Mutations in a nanobody against a Levilactobacillus MarR-type protein

The target was an HTH marR-type domain-containing protein from Levilactobacillus, possibly a single domain of it.

Target sequence: MGMEFAFKNGIRGFSQRLHEVIDQLDDTDLGLLQVLLDIAVNPDQEITFKAIGEQLAVTPKELDHILMRLEHFGLITWQADPVQVAK

Starting nanobody, numbered sequentially along the chain rather than by an antibody scheme: QVQLQESGGGLVQAGGSLRLSCAASGTILSIPIMGWYRQAPGKERELVASIRSSGRAKYADSVKGRFTISRDNAKNTVYLQMNSLKPEDTAVYYCAVWALIDDGGLLLRRYWGQGTQVTVSS

All structures were computer models, and all effects on binding were predicted from those models rather than measured.

Ser53→Ile in the binder was expected to raise affinity for the target. This CDR2 serine had lain against the target's helical His19 and hydrogen-bonded to it. Isoleucine kept only the packing. The binder's Ser30 and Arg52 also lost hydrogen bonds to the target's Ser15 and Leu25 backbone, respectively, and its Pro32 left target Leu18. A larger nonpolar surface against the histidine ring may have outweighed these losses. This mutant became the working design.

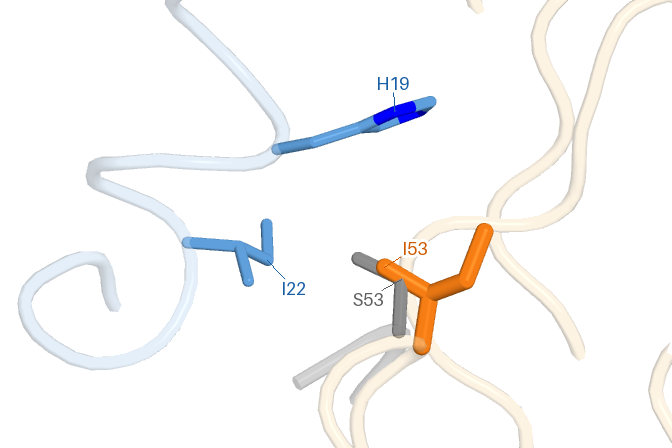
Ser53→Ile beside target His19 and Ile22, with the old side chain in gray, the new one in orange and target residues in blue. Here and below, any dashes link polar atoms that lie close in one sampled model; the text follows the consensus of the predictions, so the two can differ.

The predicted consequence of Arg56→Ser was essentially preserved binding. In CDR2, arginine had rested against the target's Asp23 and formed a salt bridge with it, whereas serine hardly reached it. The binder's Leu108 also lost contact with target Leu33. The salt bridge therefore seemed dispensable, as solvent-exposed ion pairs often are. With nothing gained, the working design kept Arg56.

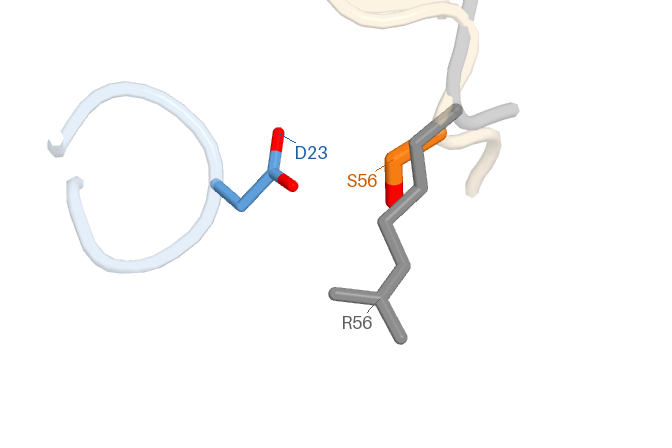
Arg56→Ser beside target Asp23.

With Ser30→Leu, the binder was expected to bind less tightly. This CDR1 position traded a hydrogen bond to the target's His19 for nonpolar contact with that histidine and neighboring Leu18. The binder's Leu100 shifted from target Leu18 to Phe14, and its Arg52 regained the bond to the target's Leu25 backbone. The added packing apparently did not repay the lost histidine bond and the rearrangement, and Ser30 stayed.

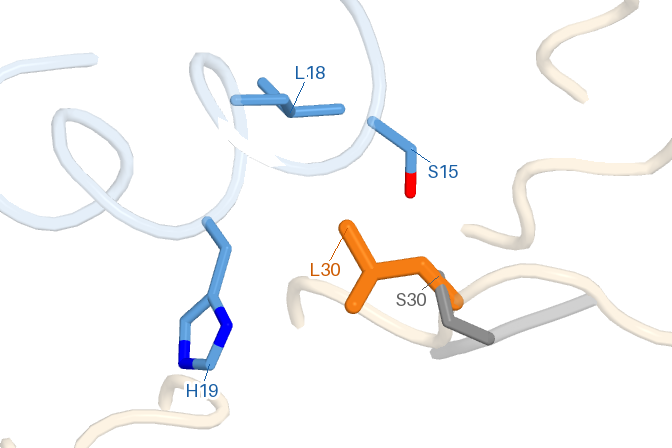
Ser30→Leu beside target Ser15, Leu18 and His19.

According to the prediction, Arg56→Lys + Leu100→Tyr made the binder far worse at holding the target. Arg56 had paired with the target's Asp23, and Leu100, in CDR3, had sat against the target's Ser15 and Leu18. The mutant could not be placed reliably, so its contacts were unknown. Since position 56 had tolerated serine, the bulky tyrosine was the likelier cause, but it was not tested alone. Neither mutation was kept.

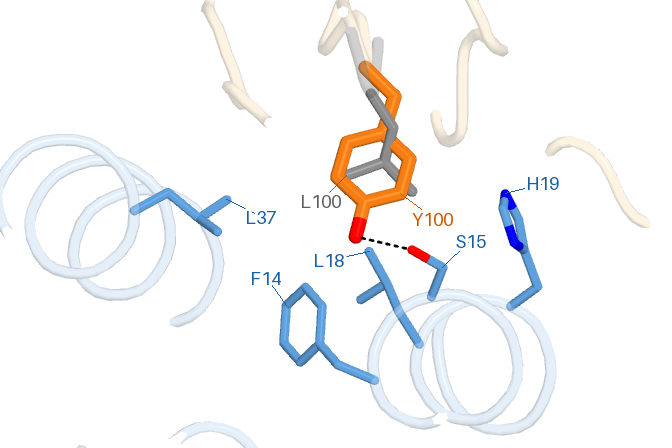
Leu100→Tyr, one mutation of the pair, among target Phe14, Ser15, Leu18, His19 and Leu37.

Ile53→Val was expected to lower the binder's affinity. Valine still touched the target's His19, and the binder's Pro32 recovered its contact with target Leu18, so the contacts alone did not explain the decline. Valine is one carbon smaller than isoleucine and may have covered the histidine less fully. The working design retained Ile53.

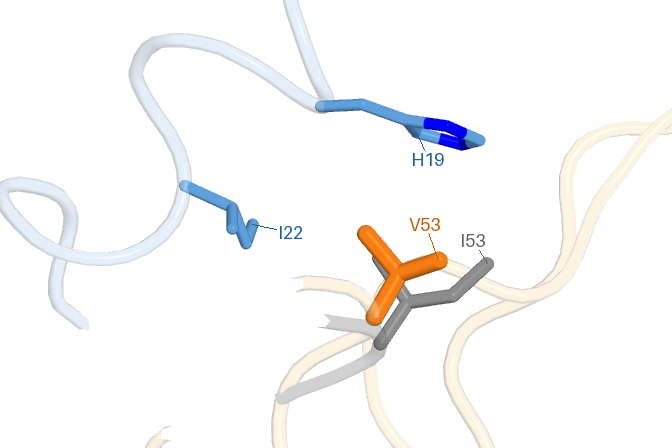
Ile53→Val beside target His19 and Ile22.

For Arg109→Lys, the modelled consequence was about the same binding. Both side chains formed a salt bridge from CDR3 to the target's helical Asp38. This suggested that a positive charge on a long, flexible side chain was enough, with no special need for arginine's guanidinium group. The working design was left unchanged.

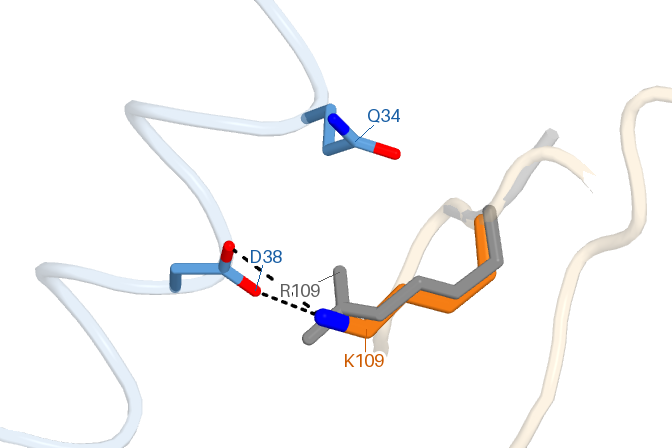
Arg109→Lys beside target Gln34 and Asp38.

With Ile53→Thr, the binder was expected to bind far less tightly. Isoleucine had leaned on the target's His19, but the threonine mutant gave no trustworthy arrangement of the complex. Threonine shares valine's branched shape, with a hydroxyl replacing a methyl. Polarity alone was not the explanation, because the original serine had bonded to this histidine. Threonine perhaps supplied neither serine's bonding geometry nor isoleucine's nonpolar cover, and it was dropped.

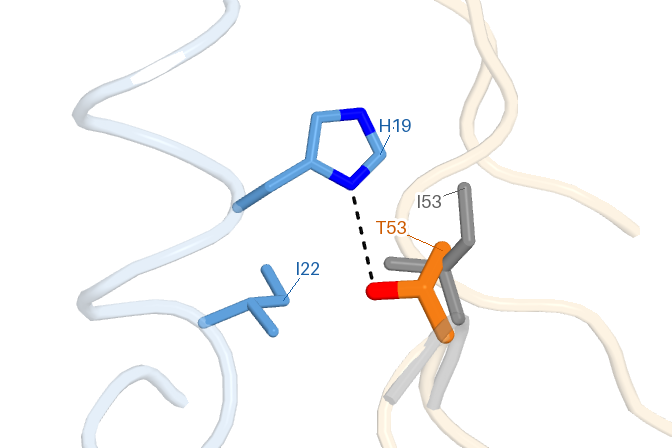
Ile53→Thr beside target His19 and Ile22.

The prediction for Arg110→Gly was a much poorer hold on the target. This CDR3 arginine had formed a salt bridge with the target's Asp27, and without it the model found no dependable binding position. The ion pair may have been an anchor, unlike that at binder position 56, although glycine could also have loosened the loop. Arg110 remained.

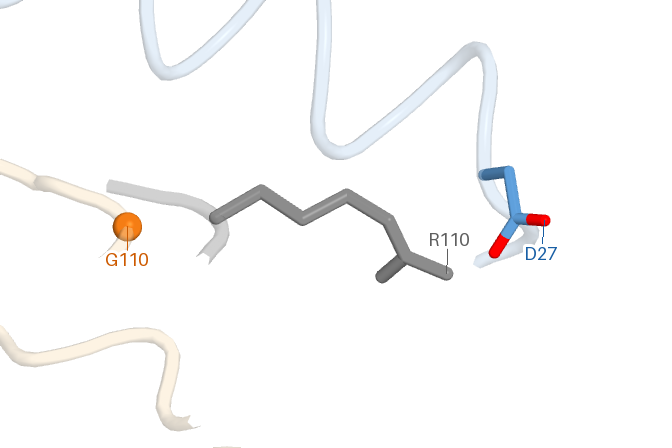
Arg110→Gly beside target Asp27.

Trp98→Phe in the binder was expected to lower affinity sharply. The CDR3 tryptophan had hydrogen-bonded to the target's Asp27 while lying against its Leu30 and Gln34. With phenylalanine, the placement of the binder became uncertain. Phenylalanine has a smaller ring system and no hydrogen-bond donor, so aromatic character alone appeared insufficient at this partly polar site. Tryptophan was retained.

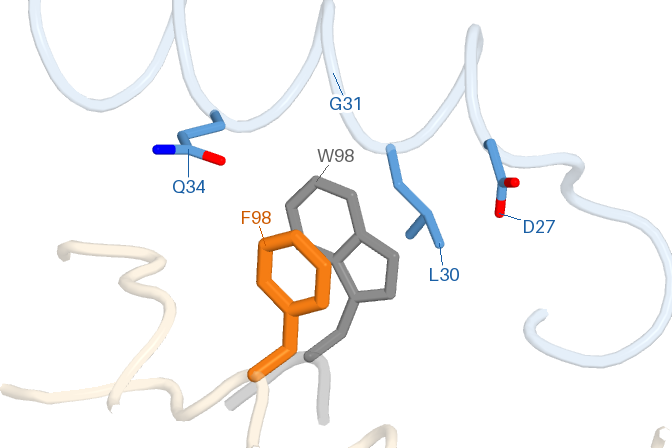
Trp98→Phe among target Asp27, Leu30, Gly31 and Gln34.

The computed consequence of Leu107→Gly was weakened binding. Leucine in CDR3 had made a hydrophobic contact with the target's Val41, while glycine only grazed target Leu37. The binder's Trp98 picked up a contact with target Gly31, but this apparently did not make up for uncovering the valine or for a more flexible loop. The mutation was not carried forward.

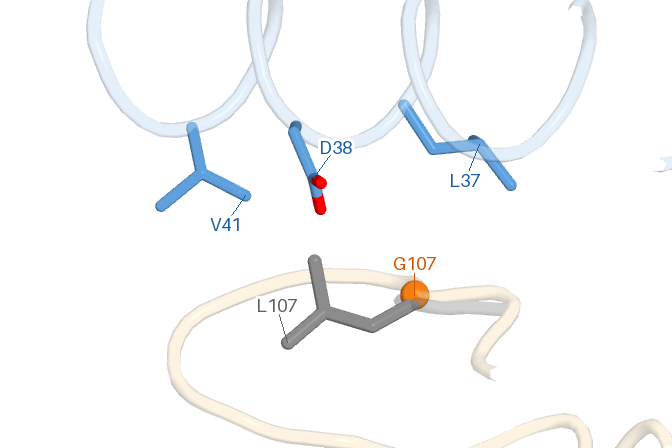
Leu107→Gly beside target Leu37, Asp38 and Val41.

With Leu100→Ile + Leu107→Ile, the binder was expected to bind much more weakly. Leu100 had met the target's Ser15 and Leu18, and Leu107 its Val41. No credible complex emerged for the mutant. Isoleucine is as large and nonpolar as leucine but branches nearer the backbone, so side-chain shape or CDR3 conformation probably mattered. The two mutations could not be separated, and both leucines stayed.

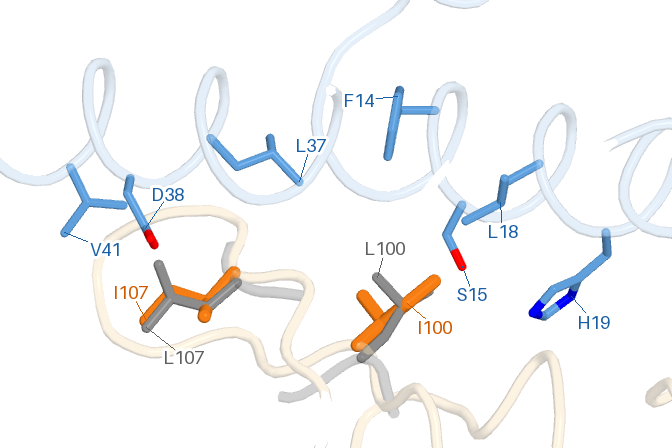
Leu100→Ile + Leu107→Ile with target Phe14, Ser15, Leu18, His19, Leu37, Asp38 and Val41.

According to the prediction, Ile33→Arg + Gly104→Ala left the binder far worse at holding the target. In CDR1, isoleucine had touched the target's Ile22 and Leu30, and arginine exchanged those contacts for a salt bridge with target Asp27. CDR3 position 104 only brushed target Val41 before and after, while the binder's Pro32 gained contact with target Leu18. A charge beside a hydrophobic patch may have been costly, particularly with Asp27 already engaged by the binder's Trp98 and Arg110. Alanine could also have strained the loop. Both mutations were discarded.

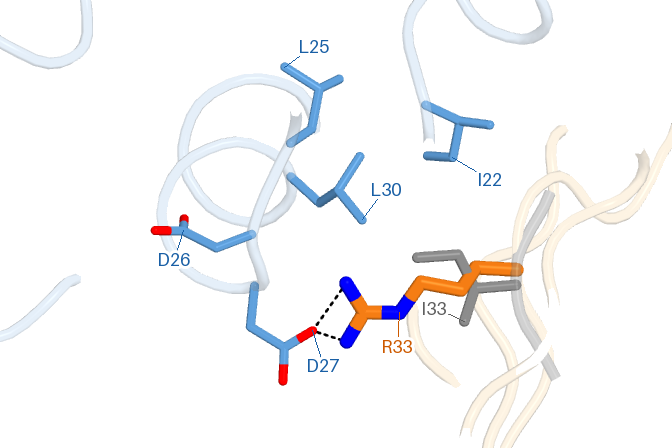
Ile33→Arg, one mutation of the pair, among target Ile22, Leu25, Asp26, Asp27 and Leu30.

Ile33→Val was expected to raise the binder's affinity. Valine kept the contact with the target's Ile22 and gave up the one with its Leu30, while the binder's Arg52 recovered its hydrogen bond to the backbone of Leu25, in a target loop. A smaller side chain that was still nonpolar may have let CDR2 settle closer to that loop. This mutant became the working design.

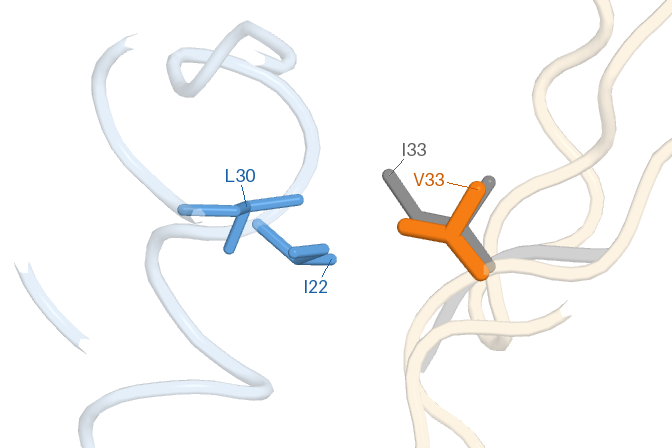
Ile33→Val beside target Ile22 and Leu30.

The predicted consequence of Ser54→Asp was greatly weakened binding. The CDR2 serine had hydrogen-bonded to the target's Asp23, and the mutant could not be positioned with any certainty. Aspartate removed a hydrogen-bond donor and would have set one negative charge against another, so repulsion was a likely cause. The working design kept Ser54.

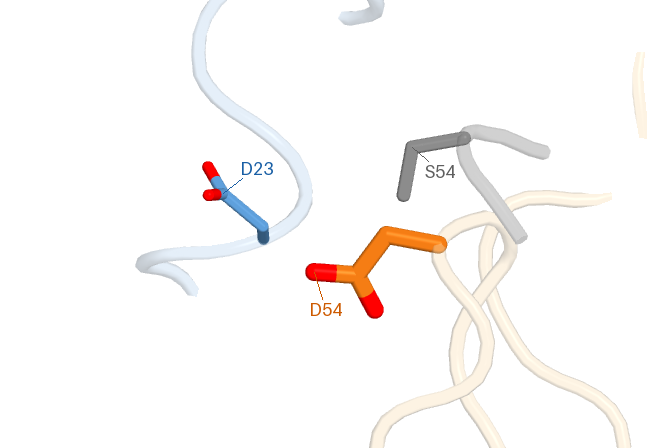
Ser54→Asp beside target Asp23.

With Ile53→Met + Leu100→Met, the binder was expected to bind less tightly. Met53 still lay against the target's His19, as isoleucine had. Met100 kept the contact with target Leu18 but touched Phe14 instead of Ser15. Flexible methionines may have fitted less snugly than the branched residues, though neither the contacts nor the paired change showed which position was responsible. Neither mutation was adopted.

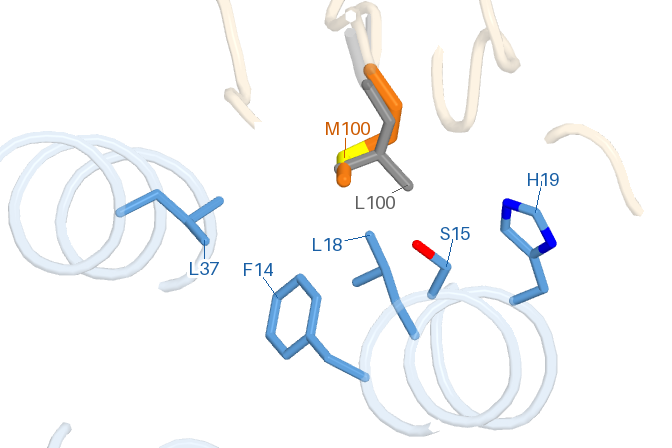
Leu100→Met, one mutation of the pair, among target Phe14, Ser15, Leu18, His19 and Leu37.

According to the prediction, Pro32→Leu + Arg52→Lys made the binder better at holding the target. In CDR1, proline had touched only the target's Ile22, whereas leucine spread across Leu18, His19 and Ile22 on the same helix. In CDR2, lysine kept arginine's contact with Ile22 and its bond to the Leu25 backbone, and added bonds to the target backbone at Ile22 and Asp23. Its compact ammonium group probably suited the carbonyl oxygens exposed where the helix ended. Meanwhile the binder's Ile53 left target His19, and its Leu100 left target Ser15. Either mutation or both could have produced the gain, and both entered the working design.

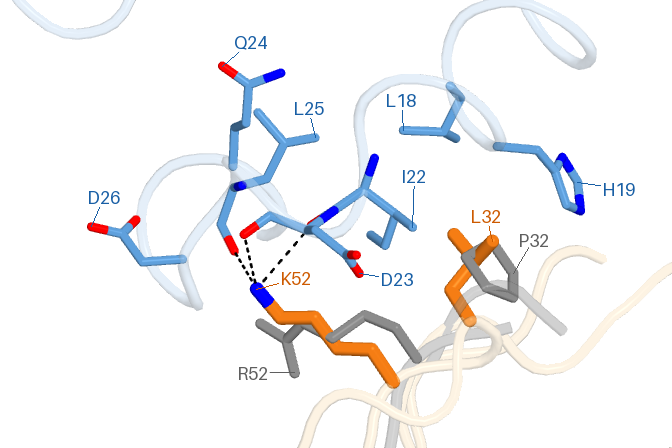
Pro32→Leu + Arg52→Lys with target Leu18, His19, Ile22, Asp23, Gln24, Leu25 and Asp26.

That mutant was the best design overall, carrying Pro32→Leu + Ile33→Val + Arg52→Lys + Ser53→Ile. It was predicted to bind far better than the starting nanobody, and its interface was modelled with confidence.

Final sequence: QVQLQESGGGLVQAGGSLRLSCAASGTILSILVMGWYRQAPGKERELVASIKISGRAKYADSVKGRFTISRDNAKNTVYLQMNSLKPEDTAVYYCAVWALIDDGGLLLRRYWGQGTQVTVSS

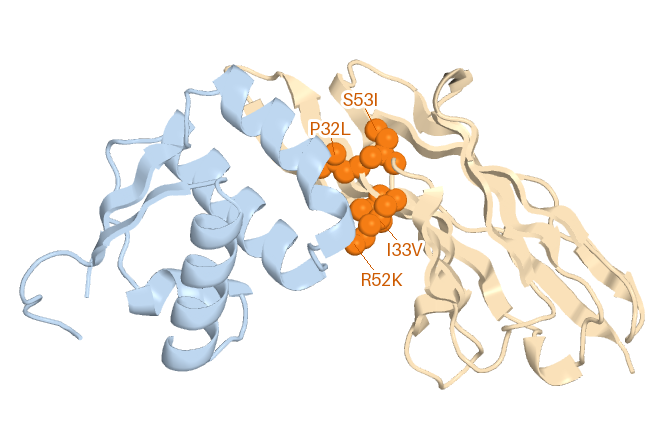
The final complex, with the target in pale blue, the binder in pale orange and the side chains that differ from the start as orange spheres.

The predictions favored nonpolar cover along the target's helices. Binder Leu32 and Val33 covered the patch around target Leu18 and Ile22, and Leu100 also met Leu18. Binder Leu107 covered target Val41. Two binder leucines were never varied: Leu106, against target Ile11, Phe14 and Leu37, and Leu108, against target Leu30, Leu33 and Gln34. Exact size and shape seemed to matter, since valine was preferred at binder position 33 and isoleucine at 53, although Ile53 no longer touched the target's His19 in the final model.

Around those patches, the predictions favored hydrogen-bond donors and positive charges. The binder's Ser30 served target His19, Ser54 served Asp23, and Lys52 bonded to the backbone where the helix met the loop. Trp98 and Arg110 together engaged target Asp27, and both appeared essential among the residues tried. Either arginine or lysine at binder position 109 suited target Asp38, while position 56 tolerated losing its charge.

The predictions argued against an acidic residue facing the target's Asp23, leucine at binder position 30, threonine or valine at 53, phenylalanine at 98, and glycine at 107 or 110. They also counseled caution with arginine at 33 and any replacement of Leu100, although those changes were seen only in paired mutations.